# Antibody Fv substitutions against a Rhodobacterales Fido domain-containing protein

Target sequence: MARRHYRLTLADALTAHEEALTYGGRDGIGSLHLIESALGRPYSGYHRPIAHKAAAVLHSMIGNHGFVDANKRTAWLLVEILIDRSGYRLDIPDDEPIDDLVAAVAAGQMGFDDLILWFGDRLEPR

Starting Fv: VH: QVQLVQSGAEVKKPGSSVKVSCKASGYISISSKTSWVRQAPGQGLEYLGYIRYGRGKTNYNDKFKGRVTITADKSTSTAYMELSSLRSEDTAVYYCARSGFSFLEAVLGVWGQGTMVTVSS VL: DVVMTQSPLSLPVTLGQPASISCRSSQSLVSSSGSNLLYWFQQRPGQSPRRLIYKASDRLSGVPDRFSGSGSGTDFTLKISRVEAEDVGVYYCMQNLKFPITFGQGTKLEIK

This is the structural model for those sequences.
């Protein structure tokens, strides 16, 4: 039986955003529709592996830019919630910061397919 | 927004142990680290180690090897630092500090208020 | 452990004048991604430390633009363009490239 993946909720996004704002930025929602669209993308039935769902969340949350500020930080925190609550771990060395990854996604330098490979190389069942 | 509240000041005798708590309000990321840093009176900052919240992985500064233990209780969002075999030179303010997730801009981003630990005969 | 050495350790400054603090590491702080993993902290009297600068030169949110960081590799500088009364405190550099995290000795900034 395939491992059951956690379904991210709007409450998760709002909670992650509140934590992301600890490190700066203005509170606020620019477009609730864009936030909900990004949260729904992993569950369209087209993203079966956890690496595909993680990439979809990160890419869509950053690209849709539904919050006023802290979209990159929020996107990453949502990926962490998805991975952890779906029974996986993310194997990233402590000295490899994620800042450059999410900046590259935001700049269009790292696309969805690149993210799938990036997550696929680092995700492990727990 | 995340805040860290530490337990109160302690006076201890040499050879005993102290356990300082650090309770987080708000959300805690699985990749966040709670670090412990101390500052002796009139001195600089000294790093003791961390616990990574989601996996419970710890790492300790070798200077305190065998004397420091860092733990966490996920149900109460509380981290603990225990220092054993106390000496007078362990007299310091002990801070907890959180690196919220795996971003450089989040490293040691939130600090507790500090806990004074006094070790005297 | 990476040794962080600050200069000066005591820095009396006249209000409105610039201040400069040097930090040297015993080894390069350049990560595999090319970033300098060097931070500057401020500790005001009676308070917990707070971050000012990360990646040697990037100001954190809420930090006034009179604070600037520069340098790379092993030599780093924190500058305050015009010192204000609220800038009184102790300033620390910190490296986060190699465990354990290590701090400089601190530079106490005082108003003359």
């Amino acid at each position: 039986m395939a491992r059951r993946h956690y379904r991210l909720t709007l409450a998760d996004a709002l909670t992650a955003h509140e934590e992301a704002l600890t490190y700066g930025g203005r509170d606020g929602i620019g477009s609730l529709h864009l936030i909900e669209s990004a949260l729904g993308r992993p569950y369209s039935g087209y993203h079966r592996p956890i690496a595909h769902k993680a990439a979809a969340v990160l890419h869509s949350m950053i690209g849709n830019h539904g919050f006023v500020d802290a979209n990159k930080r929020t996107a990453w925190l949502l990926v962490e919630i998805l991975i952890d609550r779906s029974g996986y771990r993310l194997d990233i060395p402590d000295d490899e910061p994620i800042d450059d990854l999410v900046a590259a996604v935001a700049a269009g330098q790292m696309g969805f397919d690149d993210l799938i490979l990036w997550f696929g190389d680092r995700l492990e069942p727990r | 927004q995340v805040q860290l509240v530490q337990s109160g000041a302690e006076v201890k005798k040499p050879g005993s142990s102290v356990k300082v708590s650090c309770k987080a309000s708000g959300y805690i990321s699985i990749s966040s680290k709670t670090s412990w840093v101390r500052q002796a009176p009139g001195q600089g900052l000294e790093y003791l180690g961390y616990i990574r919240y989601g996996r419970g992985k710890t790492n300790y500064n070798d200077k305190f090897k065998g004397r420091v233990t860092i733990t966490a209780d996920k149900s109460t969002s509380t981290a603990y630092m225990e220092l054993s075999s106390l000496r007078s030179e362990d007299t310091a303010v002990y801070y907890c500090a959180r690196s919220g997730f795996s971003f450089l801009e989040a490293v040691l981003g939130v600090w507790g208020q500090g806990t004074m630990v006094t070790v005297s005969s | 452990d990476v040794v962080m050495t600050q200069s000066p350790l005591s820095l009396p400054v006249t209000l409105g004048q610039p201040a400069s603090i040097s930090c040297r590491s015993s080894q390069s702080l350049v990560s595999s991604s090319g970033s300098n993993l060097l931070y500057w902290f401020q500790q005001r009297p009676g308070q917990s430390p707070r971050r000012l600068i990360y990646k040697a030169s990037d100001r954190l949110s809420g930090v006034p633009d009179r604070f600037s960081g520069s340098g790379s590799g092993t030599d780093f500088t924190l500058k305050i363009s015009r010192v204000e009364a609220e800038d009184v405190g102790v300033y620390y550099c910190m490296q986060n490239l190699k465990f354990p995290i290590t701090f400089g000795q601190g530079t106490k900034l005082e108003i003359k």

The site combines a helical surface, including Tyr23, Arg73, Trp76 and Glu80, with a largely acidic stretch from Ile92 to Asp100. Antibody residues are labelled heavy or light, and all others belong to the target. Numbering is sequential along each chain.

All structures and binding outcomes here are computational estimates, not measurements. Each variant is compared with its parent, the best design so far.

## Heavy isoleucine 30 to histidine and heavy glycine 109 to asparagine

The predicted effect is strongly negative. In the parent, heavy Ile30 rests against Glu80 and Asp84, while heavy Gly109 grazes Tyr23. The variant cannot be placed reliably on the target, so contacts cannot explain the loss.

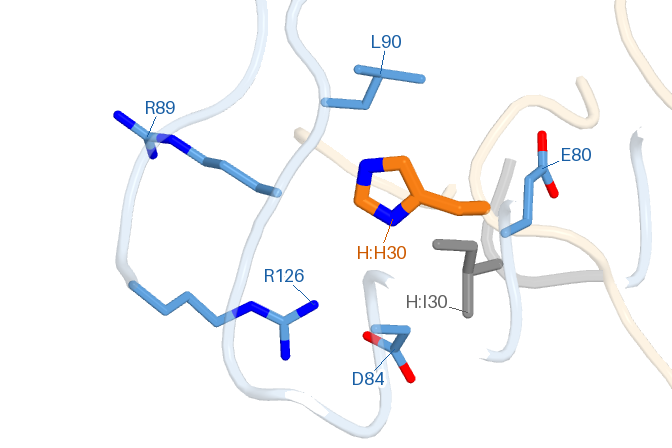
Heavy isoleucine 30 to histidine, old side chain gray and new orange, with target Glu80, Asp84 and their neighbours in blue. In every panel, a dashed line is a polar contact in that particular model; some don't hold up in repeat predictions, and the text doesn't count them.

## Heavy alanine 106 to serine and heavy glycine 109 to asparagine

This pair is predicted to be harmful. Heavy Ser106 keeps alanine's contact with Tyr23, and heavy Asn109 adds packing and a hydrogen bond there. Burying polar groups beside the ring may cost more than the bond returns.

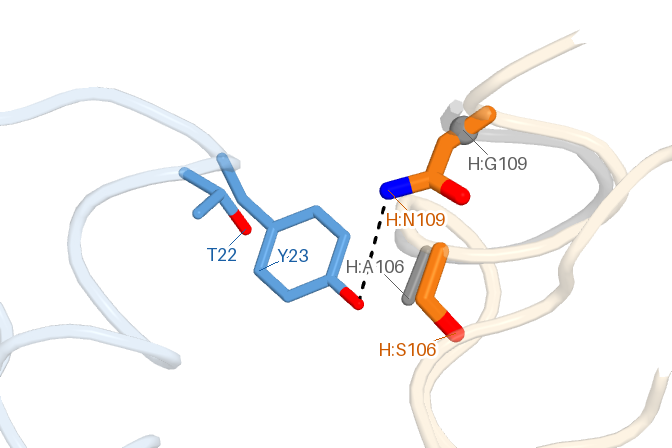
Heavy alanine 106 to serine and heavy glycine 109 to asparagine, beside target Thr22 and Tyr23.

## Heavy serine 102 to glycine and light serine 35 to asparagine

The modelled interface improves, and this variant becomes the parent. Heavy Gly102 preserves the main-chain hydrogen bond to Ile98, which needs no side chain. Light Asn35 hydrogen-bonds to Asp100, which serine hardly reaches. Either that bond or glycine's flexibility could account for the gain.

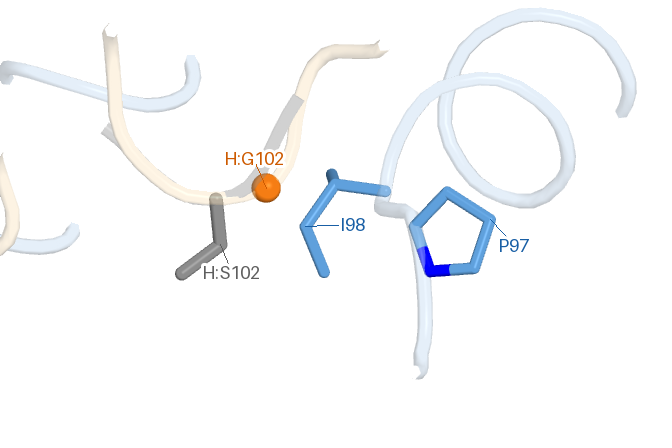
Heavy serine 102 to glycine, beside target Pro97 and Ile98.

## Heavy isoleucine 30 to lysine, heavy phenylalanine 101 to tyrosine and heavy glycine 109 to leucine

The result is a large predicted loss. Heavy Lys30 adds a salt bridge to Asp84 and heavy Leu109 settles against Tyr23, but heavy Tyr101 gives up phenylalanine's contact with Trp76 and finds no stable replacement. Heavy Gln1 and heavy Val2 also release Thr22. These losses may outweigh the additions.

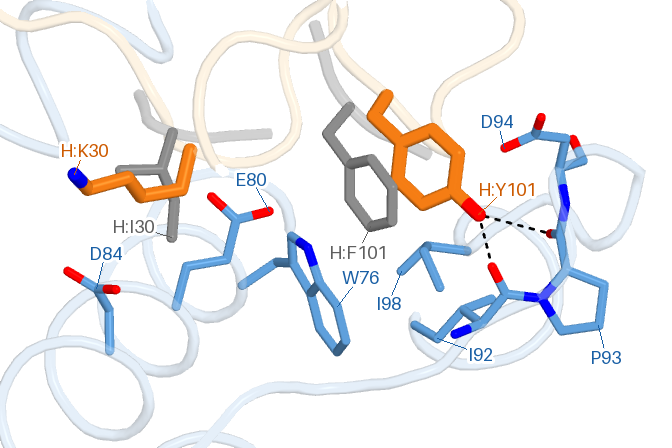
Heavy phenylalanine 101 to tyrosine and heavy isoleucine 30 to lysine, with target Trp76, Asp84 and Asp94.

## Heavy isoleucine 28 to threonine and heavy glycine 102 to lysine

Together these are predicted to be helpful, and both carry forward. Heavy Thr28, like isoleucine, only skims Glu19. Heavy Lys102 retains the Ile98 bond, lies against Ile92 and hydrogen-bonds to the backbone of Pro93 and Asp94. The contacts point to lysine, though the pairing leaves its share uncertain.

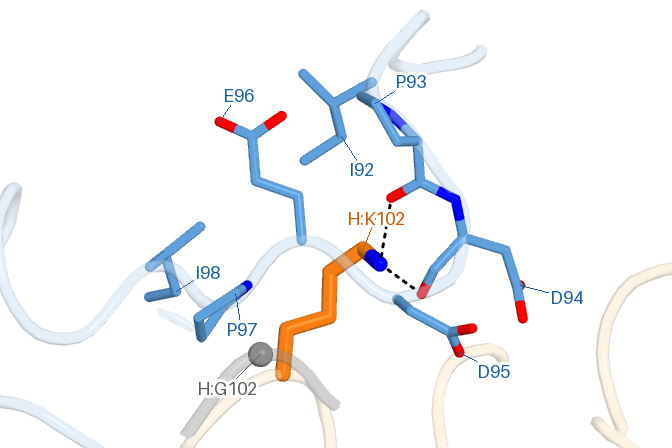
Heavy glycine 102 to lysine, along target Ile92 through Ile98.

## Heavy arginine 52 to lysine, heavy glycine 100 to leucine and heavy lysine 102 to glycine

A large predicted gain makes this variant the parent. Heavy Leu100 packs against Tyr23 and Arg73, where glycine offers almost nothing. Heavy Gly102 sheds lysine's side-chain contacts but bonds through its backbone to both Ile98 and Asp99. Heavy Lys52 keeps the Asp94 salt bridge without arginine's bond to the backbone.

Nearby, heavy Phe101 leaves Glu19 and Tyr23 and gains Ile92, while heavy Ser31 gains a bond to Trp76. Leucine plausibly fills a gap while glycine lets the loop resettle.

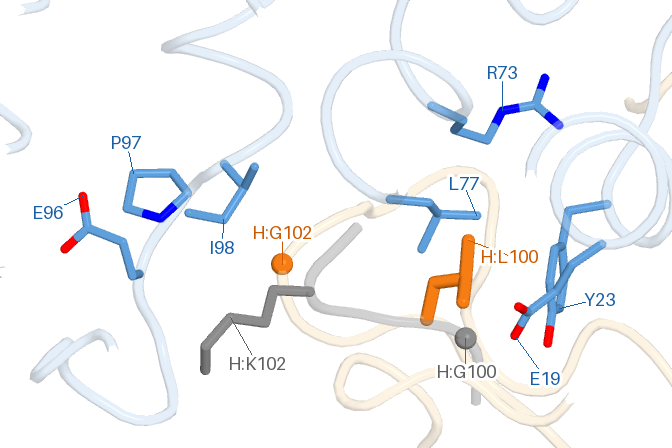
Heavy lysine 102 to glycine and heavy glycine 100 to leucine, with target Tyr23, Arg73 and Ile98.

## Heavy isoleucine 30 to tyrosine, heavy arginine 55 to tyrosine and heavy phenylalanine 101 to valine

The predicted effect is about neutral, so the parent stays. Heavy Tyr30 adds hydrogen bonds to Asp84 and Arg126, and heavy Tyr55 replaces a like-charge approach to Arg89 with packing. The smaller heavy Val101 keeps Asp94 but loses Ile92 and Pro93, perhaps cancelling those gains.

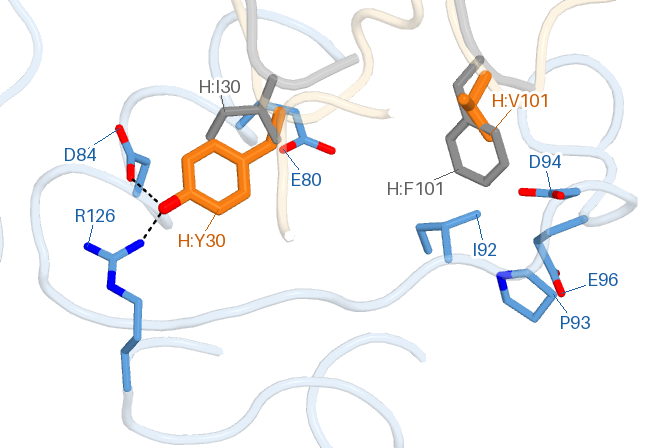
Heavy phenylalanine 101 to valine and heavy isoleucine 30 to tyrosine, with target Asp84, Ile92, Asp94 and Arg126.

## Heavy leucine 100 to phenylalanine and heavy glutamate 105 to aspartate

The modelled interface deteriorates sharply. Heavy Phe100 keeps leucine's partners and also reaches Trp76 and Leu77, while heavy Asp105 retains the Arg73 salt bridge. Heavy Ser29 loses its backbone bond to Glu19 and heavy Phe101 leaves Pro93, suggesting that the bulkier ring or shorter acid strains the fit.

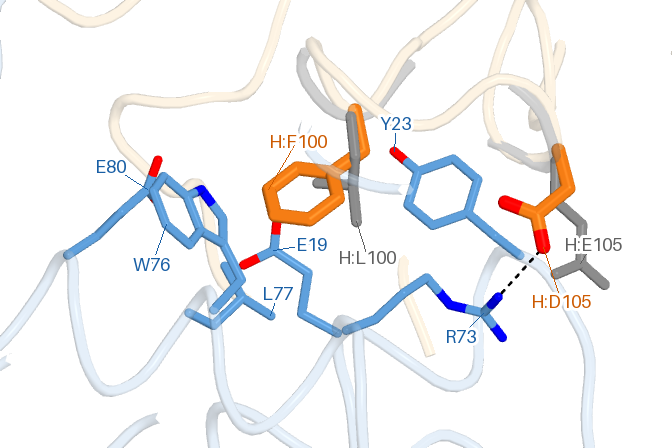
Heavy leucine 100 to phenylalanine and heavy glutamate 105 to aspartate, with target Tyr23, Arg73, Trp76 and Leu77.

## Heavy tyrosine 27 to leucine and heavy alanine 106 to methionine

This variant is predicted to be very harmful. Heavy Leu27 touches Thr15 but no longer spans to Ile81, and heavy Met106 extends beyond Tyr23 to Arg73. Heavy Ser32 loses its bond to Glu19. Lost aromatic coverage and crowding by methionine are both plausible causes.

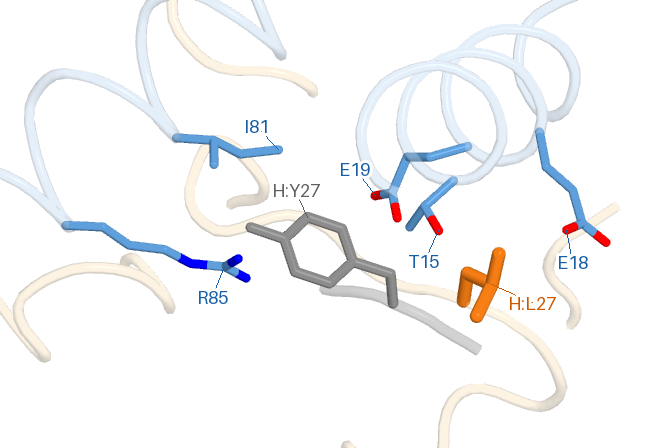
Heavy tyrosine 27 to leucine, near target Thr15, Glu19 and Ile81.

## Heavy serine 31 to aspartate, heavy phenylalanine 103 to isoleucine and heavy valine 110 to threonine

The predicted loss is large. Heavy Asp31 trades serine's hydrogen bonds with Trp76 and Glu80 for a probably repulsive charge beside Glu80. Heavy Ile103 still meets Arg73, Trp76 and Ile98 but loses Asp99. Heavy Thr110 keeps valine's contact with Thr22. The individual costs remain unresolved.

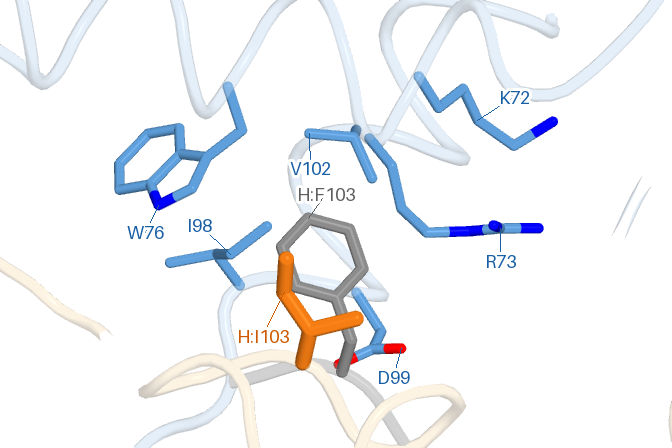
Heavy phenylalanine 103 to isoleucine, among target Arg73, Trp76, Ile98 and Asp99.

## Heavy leucine 104 to proline and heavy glutamate 105 to aspartate

Here the predicted effect is negative. Heavy Pro104 touches Asp99 but loses leucine's backbone hydrogen bond to it, consistent with proline lacking an amide hydrogen. Heavy Asp105 still pairs with Arg73. A new salt bridge from light Lys55 to Asp99 apparently does not compensate.

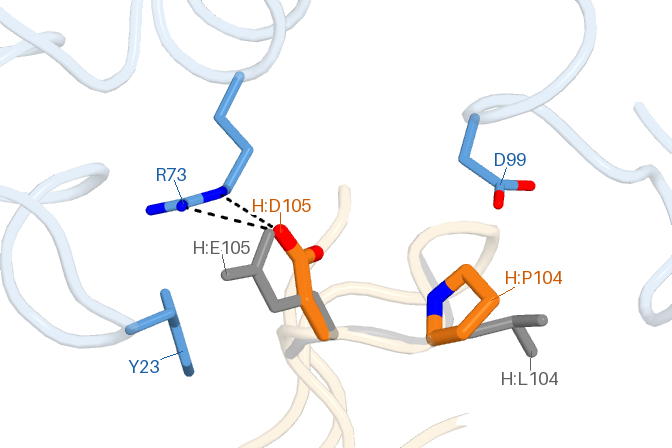
Heavy leucine 104 to proline and heavy glutamate 105 to aspartate, with target Tyr23, Arg73 and Asp99.

## Heavy leucine 100 to glycine and heavy glutamate 105 to aspartate

These substitutions bring a steep predicted loss. Heavy Gly100 loses Arg73 and scarcely reaches Tyr23, probably reopening a gap. Heavy Asp105 keeps its salt bridge but sits near the like-charged Asp99. Every variant carrying this aspartate fares worse, although it never appears alone.

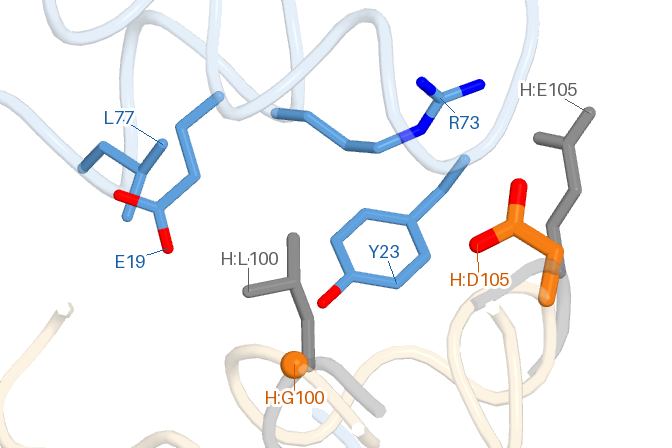
Heavy leucine 100 to glycine and heavy glutamate 105 to aspartate, beside target Tyr23 and Arg73.

## Heavy phenylalanine 101 to leucine and light asparagine 35 to aspartate

The pair is predicted to be roughly harmless but is not kept. Heavy Leu101 only brushes Asp94, whereas phenylalanine covers Ile92 through Asp94. Light Asn35 has no consistent partner in this parent, and its replacement brings negative charge near Asp100. The contacts do not explain why this is tolerated.

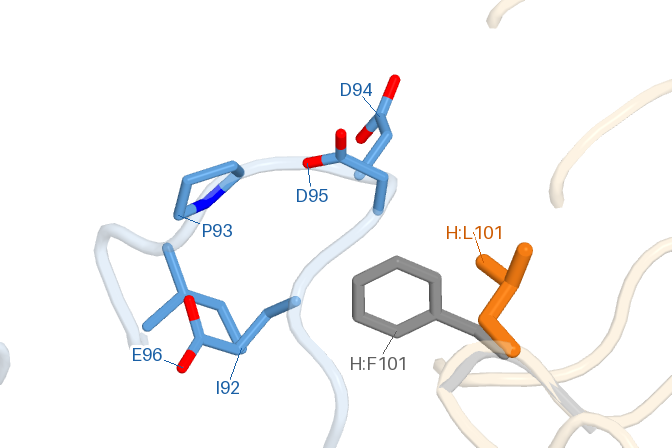
Heavy phenylalanine 101 to leucine, beside target Ile92, Pro93 and Asp94.

## Heavy tyrosine 50 to arginine and heavy alanine 106 to leucine

The modelled interface deteriorates greatly. Heavy Arg50, like tyrosine, stays at the fringe of Asp94. Heavy Leu106 reaches Arg73 as well as Tyr23, while hydrogen bonds from heavy Val2 to Thr22 and heavy Ser31 to Trp76 disappear. As with methionine, extra bulk here may displace other contacts.

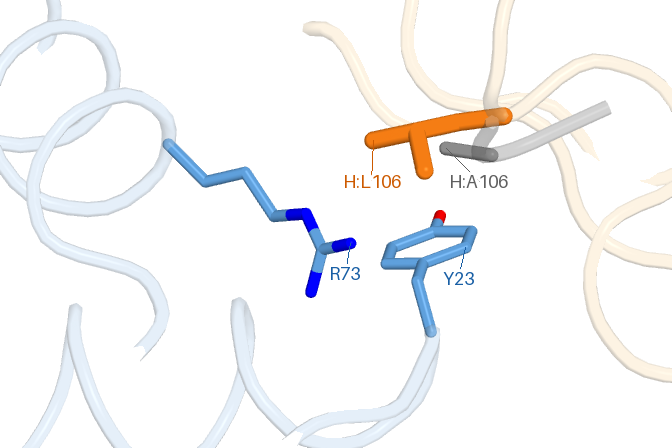
Heavy alanine 106 to leucine, beside target Tyr23 and Arg73.

## Heavy leucine 104 to tyrosine and light asparagine 35 to leucine

Predicted binding is essentially unchanged, and the parent stays. Heavy Tyr104 preserves the backbone bond to Asp99, adds packing against Asp99 and Asp100, and hydrogen-bonds to the latter. Light Leu35 makes only glancing contact with Asp100. The extra contacts yield no evident net benefit.

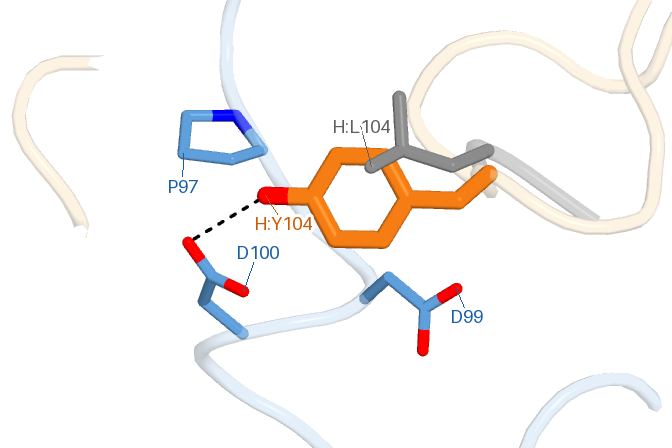
Heavy leucine 104 to tyrosine, near target Pro97, Asp99 and Asp100.

## The resulting design and what the target wants

Best design overall: VH: QVQLVQSGAEVKKPGSSVKVSCKASGYTSISSKTSWVRQAPGQGLEYLGYIKYGRGKTNYNDKFKGRVTITADKSTSTAYMELSSLRSEDTAVYYCARSLFGFLEAVLGVWGQGTMVTVSS VL: DVVMTQSPLSLPVTLGQPASISCRSSQSLVSSSGNNLLYWFQQRPGQSPRRLIYKASDRLSGVPDRFSGSGSGTDFTLKISRVEAEDVGVYYCMQNLKFPITFGQGTKLEIK

It shows a large predicted gain over the start and carries heavy arginine 52 to lysine, heavy glycine 100 to leucine, heavy serine 102 to glycine and light serine 35 to asparagine.

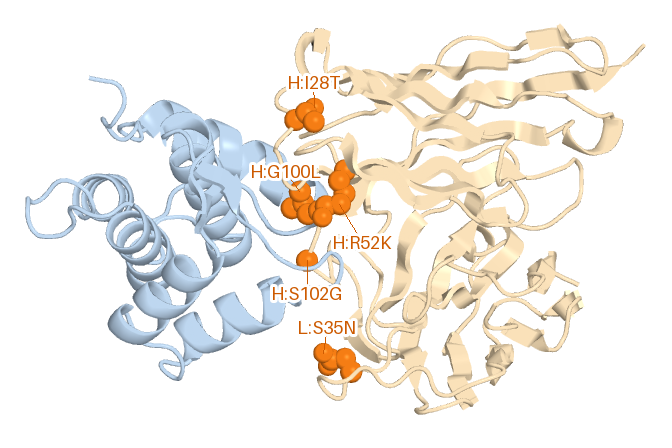
The final complex, target pale blue and binder pale orange, with side chains that differ from the start as orange spheres.

Because substitutions come in groups, preferences at single positions are inferences. The predictions favor an interface centred on the third heavy-chain binding loop: aliphatic heavy Leu100 against Tyr23 and Arg73, aromatic heavy Phe103 against Trp76 and Ile98, small heavy Ala106 beside Tyr23, and the longer acid, heavy Glu105, paired with Arg73. Heavy Gly102 and heavy Leu104 supply backbone bonds along Ile98 and Asp99.

Around this core, they favor aromatic heavy Tyr27 spanning Thr15 and Ile81, small polar heavy Ser31 at Trp76 and Glu80, and positive heavy Lys52 and heavy Lys57 at Asp94. Heavy positions 101 and 104 and light position 35 accept some variation.

The predictions discourage glycine or phenylalanine at heavy 100, bulk at heavy 106, proline at heavy 104 and an acid facing Glu80. They also favor keeping heavy Gly109, since every variant replacing it falls behind its parent.